# Reading a minibinder interface on a mosquito D7 protein

The target is salivary short D7 protein 4 from Culex mosquitoes, and the sequence used here may cover just one domain of it.

Target sequence: MQYLSIVFMSLFAIDLTSANGVAVSKIDEIFVGMCEKNIKPKVPAQLCQIRKLLIDVATAETKAFGDCILKEFGYFDSNGKIDKSALAKDYSEQGFIGKDAELSSMIDDCEREFGTGINSVNYLLCITMEKDFAGVLNSRKKKEGKWLPENPVCK

The site is mostly helical, with some loop residues. It offers charged side chains at K52, D56 and E113, polar ones at Q49 and N138, and nonpolar surface at L54, L125 and M129. Facing it is a 66-residue minibinder with three helices.

Starting design: MKPSERYALWRAAVEEAAKELGIEIDEALDEMTDLWLTTGDGPNNYPESLPGAVEAVKERLRAALA

Nothing here is measured in a lab: every structure is computed, and every effect is called from how a prediction model rates the interface. Each round makes its substitutions in the baseline, the best design up to that point.

## 1. What happens with lysine at 4 and threonine at 43?

S4->K and P43->T come together. The binder's S4, in helix 1, hydrogen bonds to the target's E113 through backbone and side chain, while its loop residue P43 rests against the target's M129.

The pair gives a predicted loss, and the model cannot place the variant with confidence. Lysine may be too long to reproduce serine's close hydrogen bonding, but removing the proline could matter just as much.

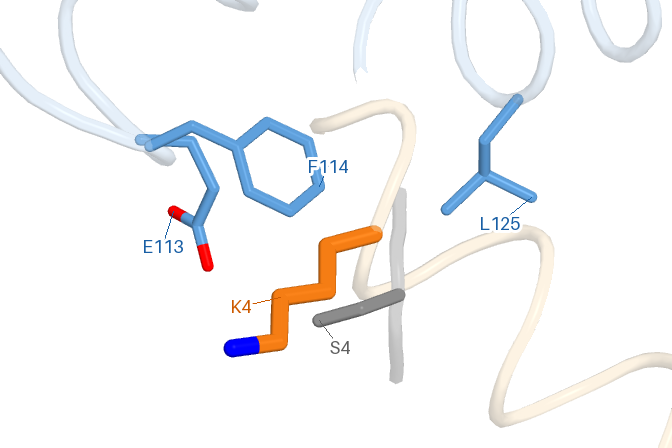
S4->K near the target's E113, F114 and L125, with the old side chain gray, the new one orange and target residues blue. Throughout, dashed lines are the polar contacts of just the one model drawn; some don't hold up in repeat predictions, and the text doesn't count them.

## 2. How does isoleucine fare at position 2?

K2->I changes a loop residue just ahead of the binder's first helix, where lysine lies against the target's E113.

A predicted loss follows, with no dependable binding arrangement. A flexible, positive side chain plausibly suits an acidic neighbor better than a branched hydrocarbon does.

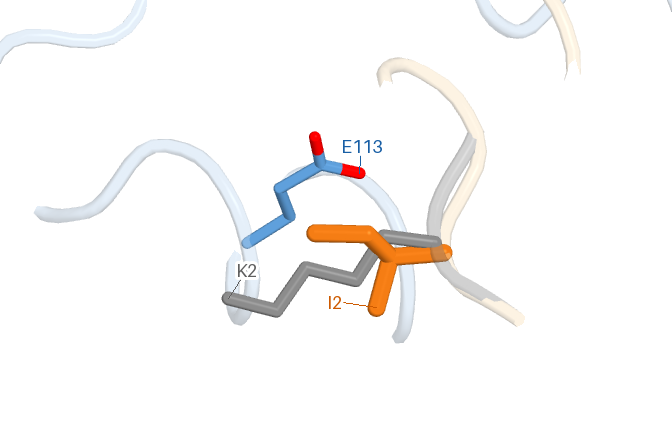
K2->I beside the target's E113, with the variant overlaid on the baseline pose.

## 3. What does isoleucine do at position 44?

N44->I replaces a binder loop residue that touches the target's M129 and hydrogen bonds to its backbone.

The prediction is essentially unchanged. I44 only grazes M129 and cannot make the side-chain hydrogen bond. The binder's P3 also leaves the target's C126, and its R6 leaves M129. These contacts seem dispensable here, though nothing is gained and N44 stays.

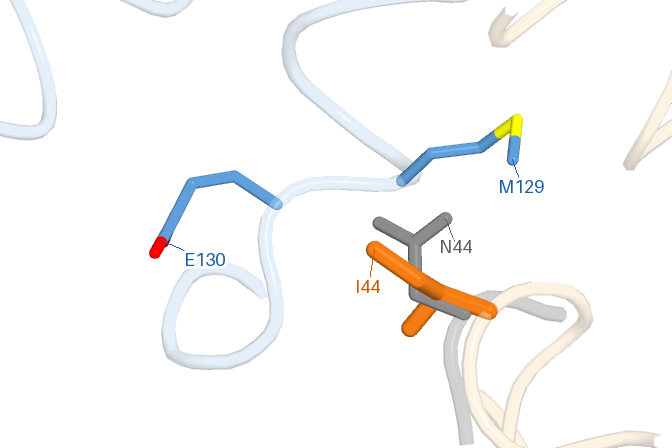
N44->I next to the target's M129 and E130.

## 4. What about tyrosines at 2 and 4?

K2->Y and S4->Y put aromatic rings at two binder positions that meet the target's E113, the lysine by contact and the serine by hydrogen bonding.

The result is a predicted loss, and the pose becomes uncertain. Losing a positive charge and adding bulk beside the glutamate are both possible causes, which this round cannot separate.

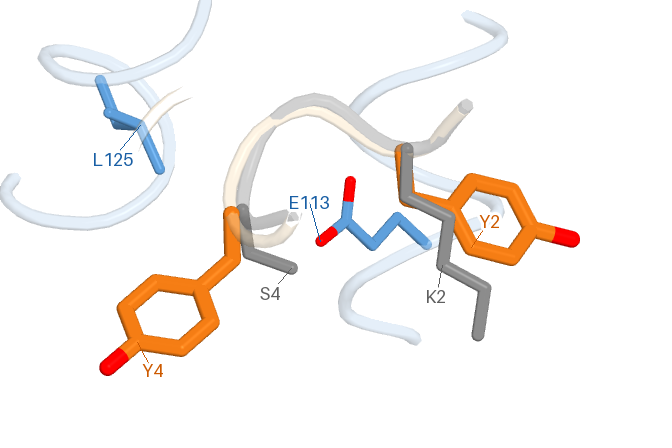
K2->Y and S4->Y, superimposed on the baseline pose, near the target's E113 and L125.

## 5. Does it matter which isomer sits at 65?

L65->I alters the binder's third helix, at a residue with no consistent target contact.

This too registers as a predicted loss, with no reliable placement of the binder. The contacts do not explain it. Isoleucine is less favorable in helices than leucine, so an effect on the binder's own fold is conceivable.

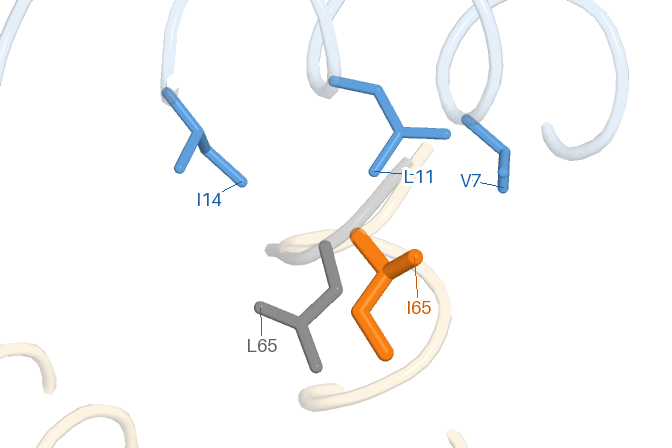
L65->I laid over the baseline pose, with the target's V7, L11 and I14.

## 6. How do lysine at 11 and alanine at 33 behave together?

R11->K changes the helix 1 residue that forms a salt bridge with the target's D56. T33->A changes a helix 2 residue lying against the target's K52.

Together they bring a large predicted gain and become the new baseline. K11 keeps the salt bridge, and A33 touches the target's L54 as well as K52. The binder shifts, bringing its W10 onto the target's L54, its L29 against Q49 and its D26 into a hydrogen bond with Q49. Meanwhile the binder's P3 leaves E113 and C126, and its N44 no longer rests against M129.

A smaller side chain at 33 may let helix 2 settle more snugly, but neither substitution is tested alone, so the credit is shared.

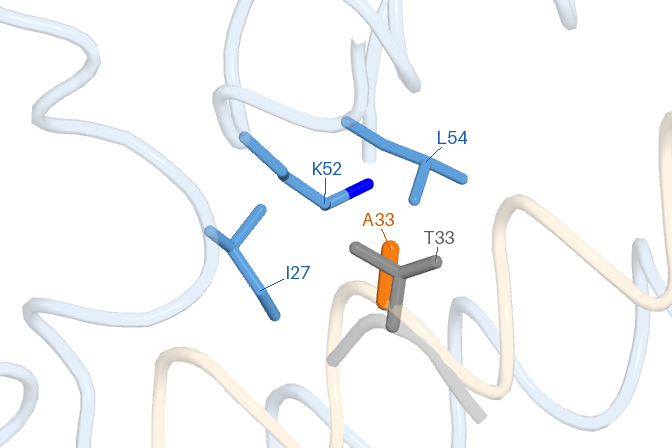
T33->A with the target's I27, K52 and L54.

## 7. What does a charge do at position 29?

L29->E puts an acid in the binder's helix 2, where leucine contacts the target's Q49 and L54.

The predicted loss is large. E29 hydrogen bonds to Q49 but gives up L54, and the pose moves. The binder's Y7 also loses L54, its D26 loses the bond to Q49, and its D34 comes away from K52. One new hydrogen bond apparently cannot replace nonpolar cover over the target's leucine.

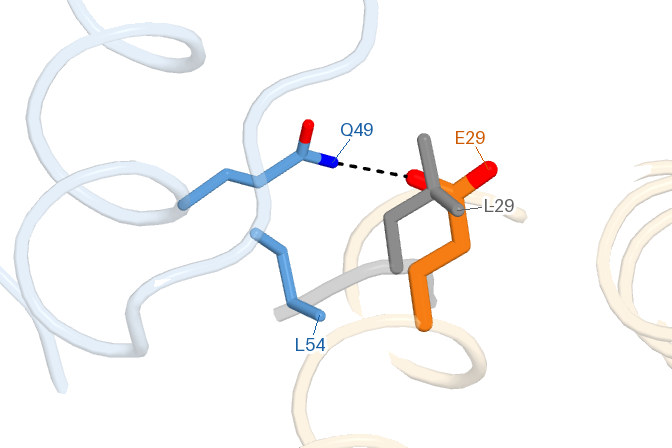
L29->E facing the target's Q49 and L54.

## 8. What follows from lysine at 6 and threonine at 33?

R6->K changes a helix 1 residue resting on the target's M129. A33->T restores the original threonine where alanine touches the target's K52 and L54.

The outcome is a predicted loss. Both new residues keep those partners, yet the binder shifts, its W10 leaves L54, and its D26 and L29 lose their contacts with Q49. These are the very contacts that appeared in round 6. That hints that the small size of A33 matters, although R6->K may contribute.

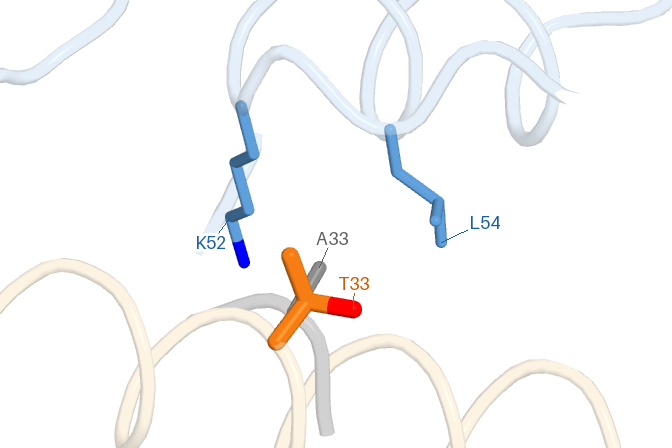
A33->T against the target's K52 and L54.

## 9. Does the charge at position 31 matter?

E31->Q neutralizes a residue in the binder's helix 2 that has no lasting contact with the target.

The model sees no real difference. Q31 also stays out of the interface, which probably explains the tolerance, and the baseline keeps E31.

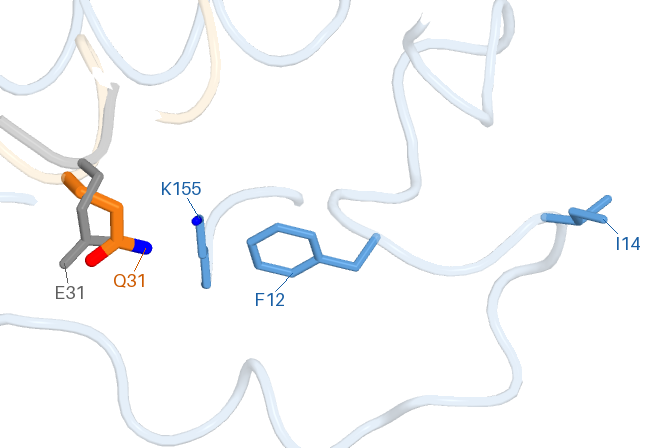
E31->Q, shown with the target's F12, I14 and K155.

## 10. What about asparagines at 4 and 11?

S4->N and K11->N alter two polar contacts of the binder's helix 1: serine's hydrogen bonds to the target's E113 and lysine's salt bridge to its D56.

A large predicted loss results, and no trustworthy pose emerges. Asparagine lacks lysine's charge and reach, and it may fit poorly in serine's place. Every variant replacing S4 has lost ground, but always with a second substitution present.

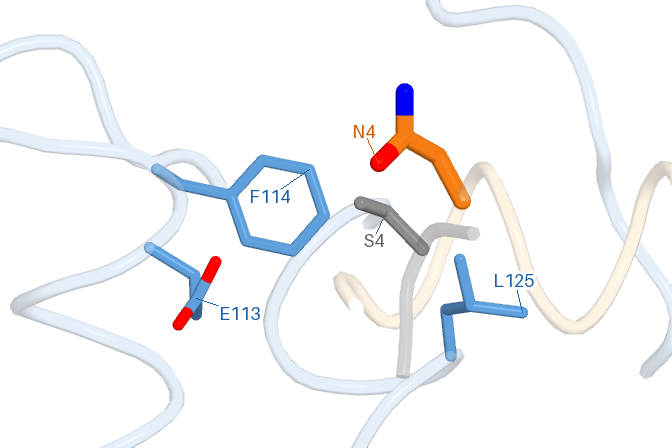
S4->N near the target's E113, F114 and L125.

## 11. How do tyrosine at 33 and glutamine at 34 fare?

A33->Y and D34->Q change neighbors in the binder's helix 2. Both touch the target's K52, and A33 also meets L54.

Here the prediction shows a large loss, leaving the binder's position in doubt. A bulky ring at 33 would be expected to crowd a spot that seems to favor alanine. Removing a negative charge beside K52 could add to the damage.

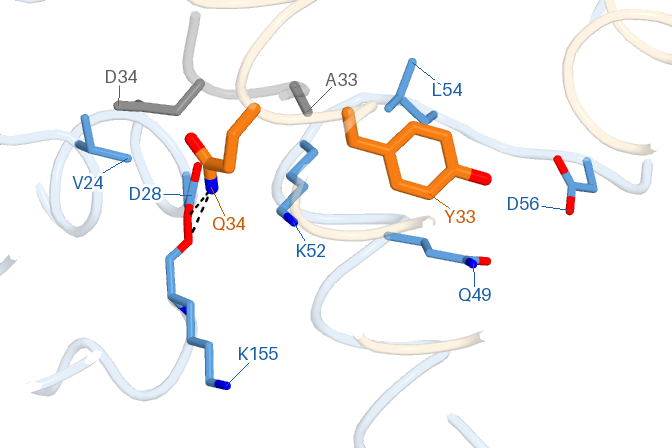
A33->Y and D34->Q, with target residues including Q49, K52, L54 and D56.

## 12. What does tyrosine do at position 27?

E27->Y replaces a helix 2 residue of the binder that only brushes the target's A45.

The predicted interface holds about level, so the baseline stands. Y27 makes the same marginal contact, suggesting the ring finds little to rest on. Elsewhere, the binder's S4 loses its backbone hydrogen bond to E113 at no evident cost.

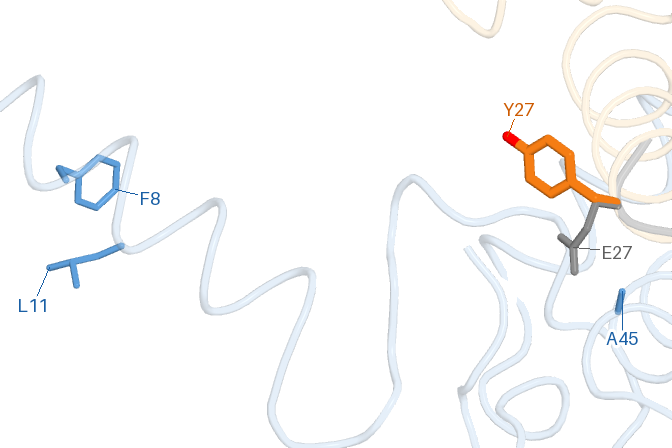
E27->Y with the target's F8, L11 and A45.

## 13. What happens with tyrosine at 26 and phenylalanine at 36?

D26->Y and W36->F both fall in the binder's helix 2. D26 touches the target's V43 and hydrogen bonds to Q49. W36 lies against the target's T128 and M129 and hydrogen bonds to the T128 backbone.

The combination produces a large predicted loss, and the model finds no convincing way to seat it. Phenylalanine lacks tryptophan's ring NH, while tyrosine is unlikely to match aspartate's short polar contact. Either could be responsible.

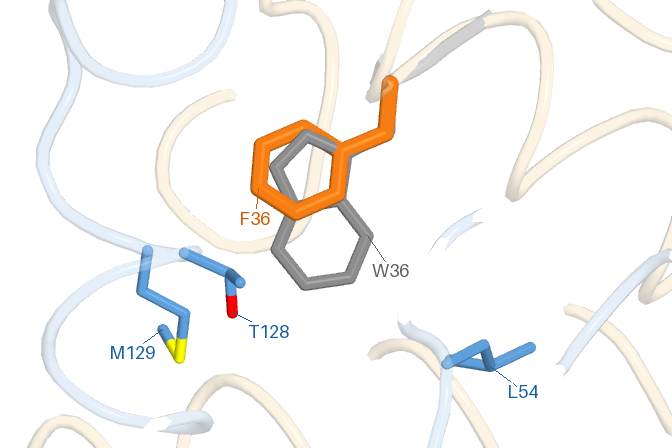
W36->F, overlaid on the baseline pose, beside the target's L54, T128 and M129.

## 14. And phenylalanine at position 27?

E27->F tries a fully nonpolar ring where the binder's glutamate skims the target's A45.

Neither a gain nor a loss is predicted, and E27 remains. F27 makes no stable target contact, though the pose shifts and the binder's S4 meets the target's F114. As with tyrosine, the position seems too peripheral to matter.

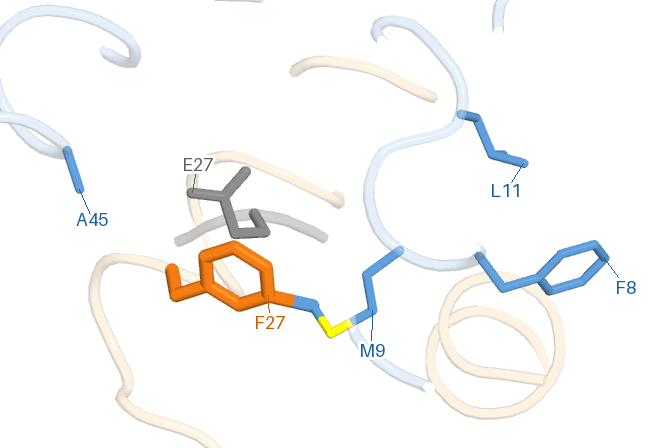
E27->F with the target's F8, M9, L11 and A45.

## 15. What do asparagine at 29 and valine at 37 do?

L29->N and L37->V replace two leucines in the binder's helix 2. L29 contacts the target's Q49 and L54. L37 touches its K52 and L137 and makes a backbone hydrogen bond to N138.

This is a large predicted loss. N29 leaves L54 and scarcely reaches Q49, while V37 keeps K52 and N138 but trades L137 for L54. The pose shifts, the binder's Y7 and W10 come off L54, and its D26 loses the bond to Q49. The resemblance to round 7 suggests that a polar residue at 29 disrupts the cluster around L54, though valine may share the blame.

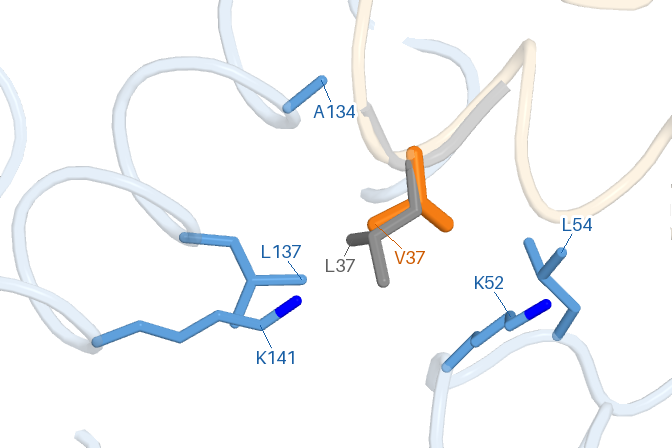
L37->V among the target's K52, L54, A134, L137 and K141.

## 16. How does threonine compare with proline at 3?

P3->T changes the start of the binder's helix 1, where proline now touches only the target's M129.

The substitution yields a predicted gain and joins the baseline. T3 keeps M129, adds the target's L125 and C126, and forms a backbone hydrogen bond to E113. The binder's S4 also gains contact with F114.

Proline has no backbone NH to donate. Threonine does, and a free NH at the start of a helix is a natural partner for a carboxylate, which likely accounts for part of the gain.

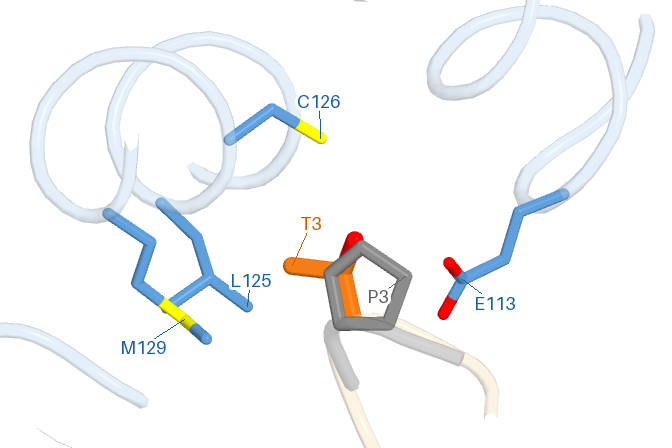
P3->T with the target's E113, L125, C126 and M129.

## 17. What does arginine do at position 2?

K2->R exchanges one basic residue for another in the binder loop beside the target's E113.

The prediction hardly moves, and K2 is kept. R2 lies against E113 as lysine does. Set beside the isoleucine and tyrosine variants, this suggests a preference for a long, positive side chain.

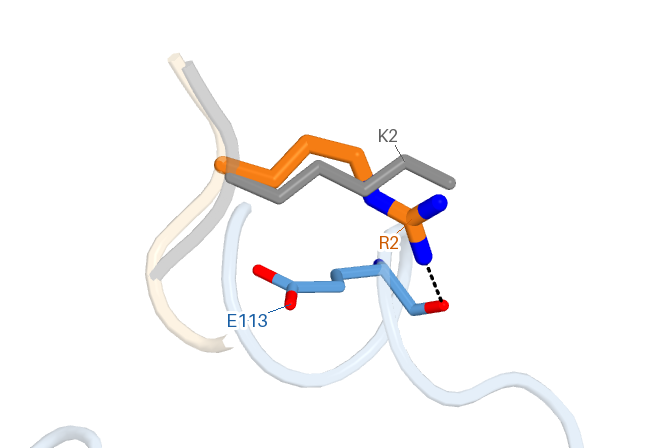
K2->R alongside the target's E113.

## What this target wants from a binder

The best design comes from round 16 and carries P3->T, R11->K and T33->A. It shows a large predicted gain over the start, and its interface is modelled with confidence.

Final design: MKTSERYALWKAAVEEAAKELGIEIDEALDEMADLWLTTGDGPNNYPESLPGAVEAVKERLRAALA

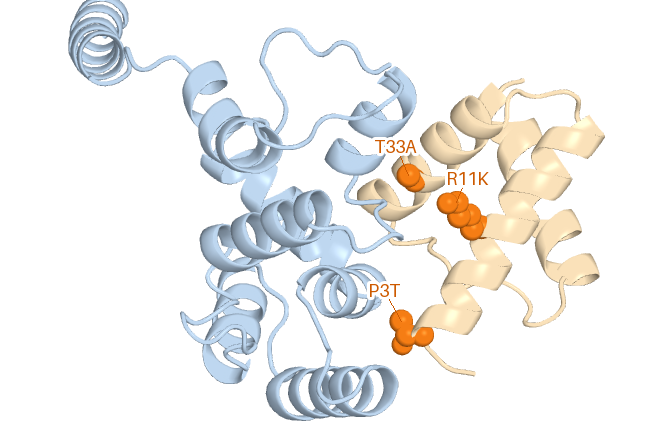
The final complex, with the target pale blue, the binder pale orange and side chains that differ from the start as orange spheres.

The predictions favor nonpolar cover over the target's L54, supplied by the binder's Y7, W10, L29 and A33. Leucine at 29 has the most direct support. Position 33 appears to need a small side chain, though it was only changed in pairs.

At the target's E113, they favor lysine or arginine at binder position 2, threonine over proline at 3, and probably serine at 4. The binder's K11 and D34 supply opposite charges for the target's D56 and K52. Its D26 hydrogen bonds to Q49, its W36 covers T128 and M129, and the backbones of its L37 and T38 bond to N138. These look worth keeping, although their separate contributions are untested.

The predictions argue against polar residues at binder position 29, bulk at 33 or 4, and isoleucine at 2 or 65. Positions 27, 31 and 44 tolerate the substitutions tried, with no predicted gain.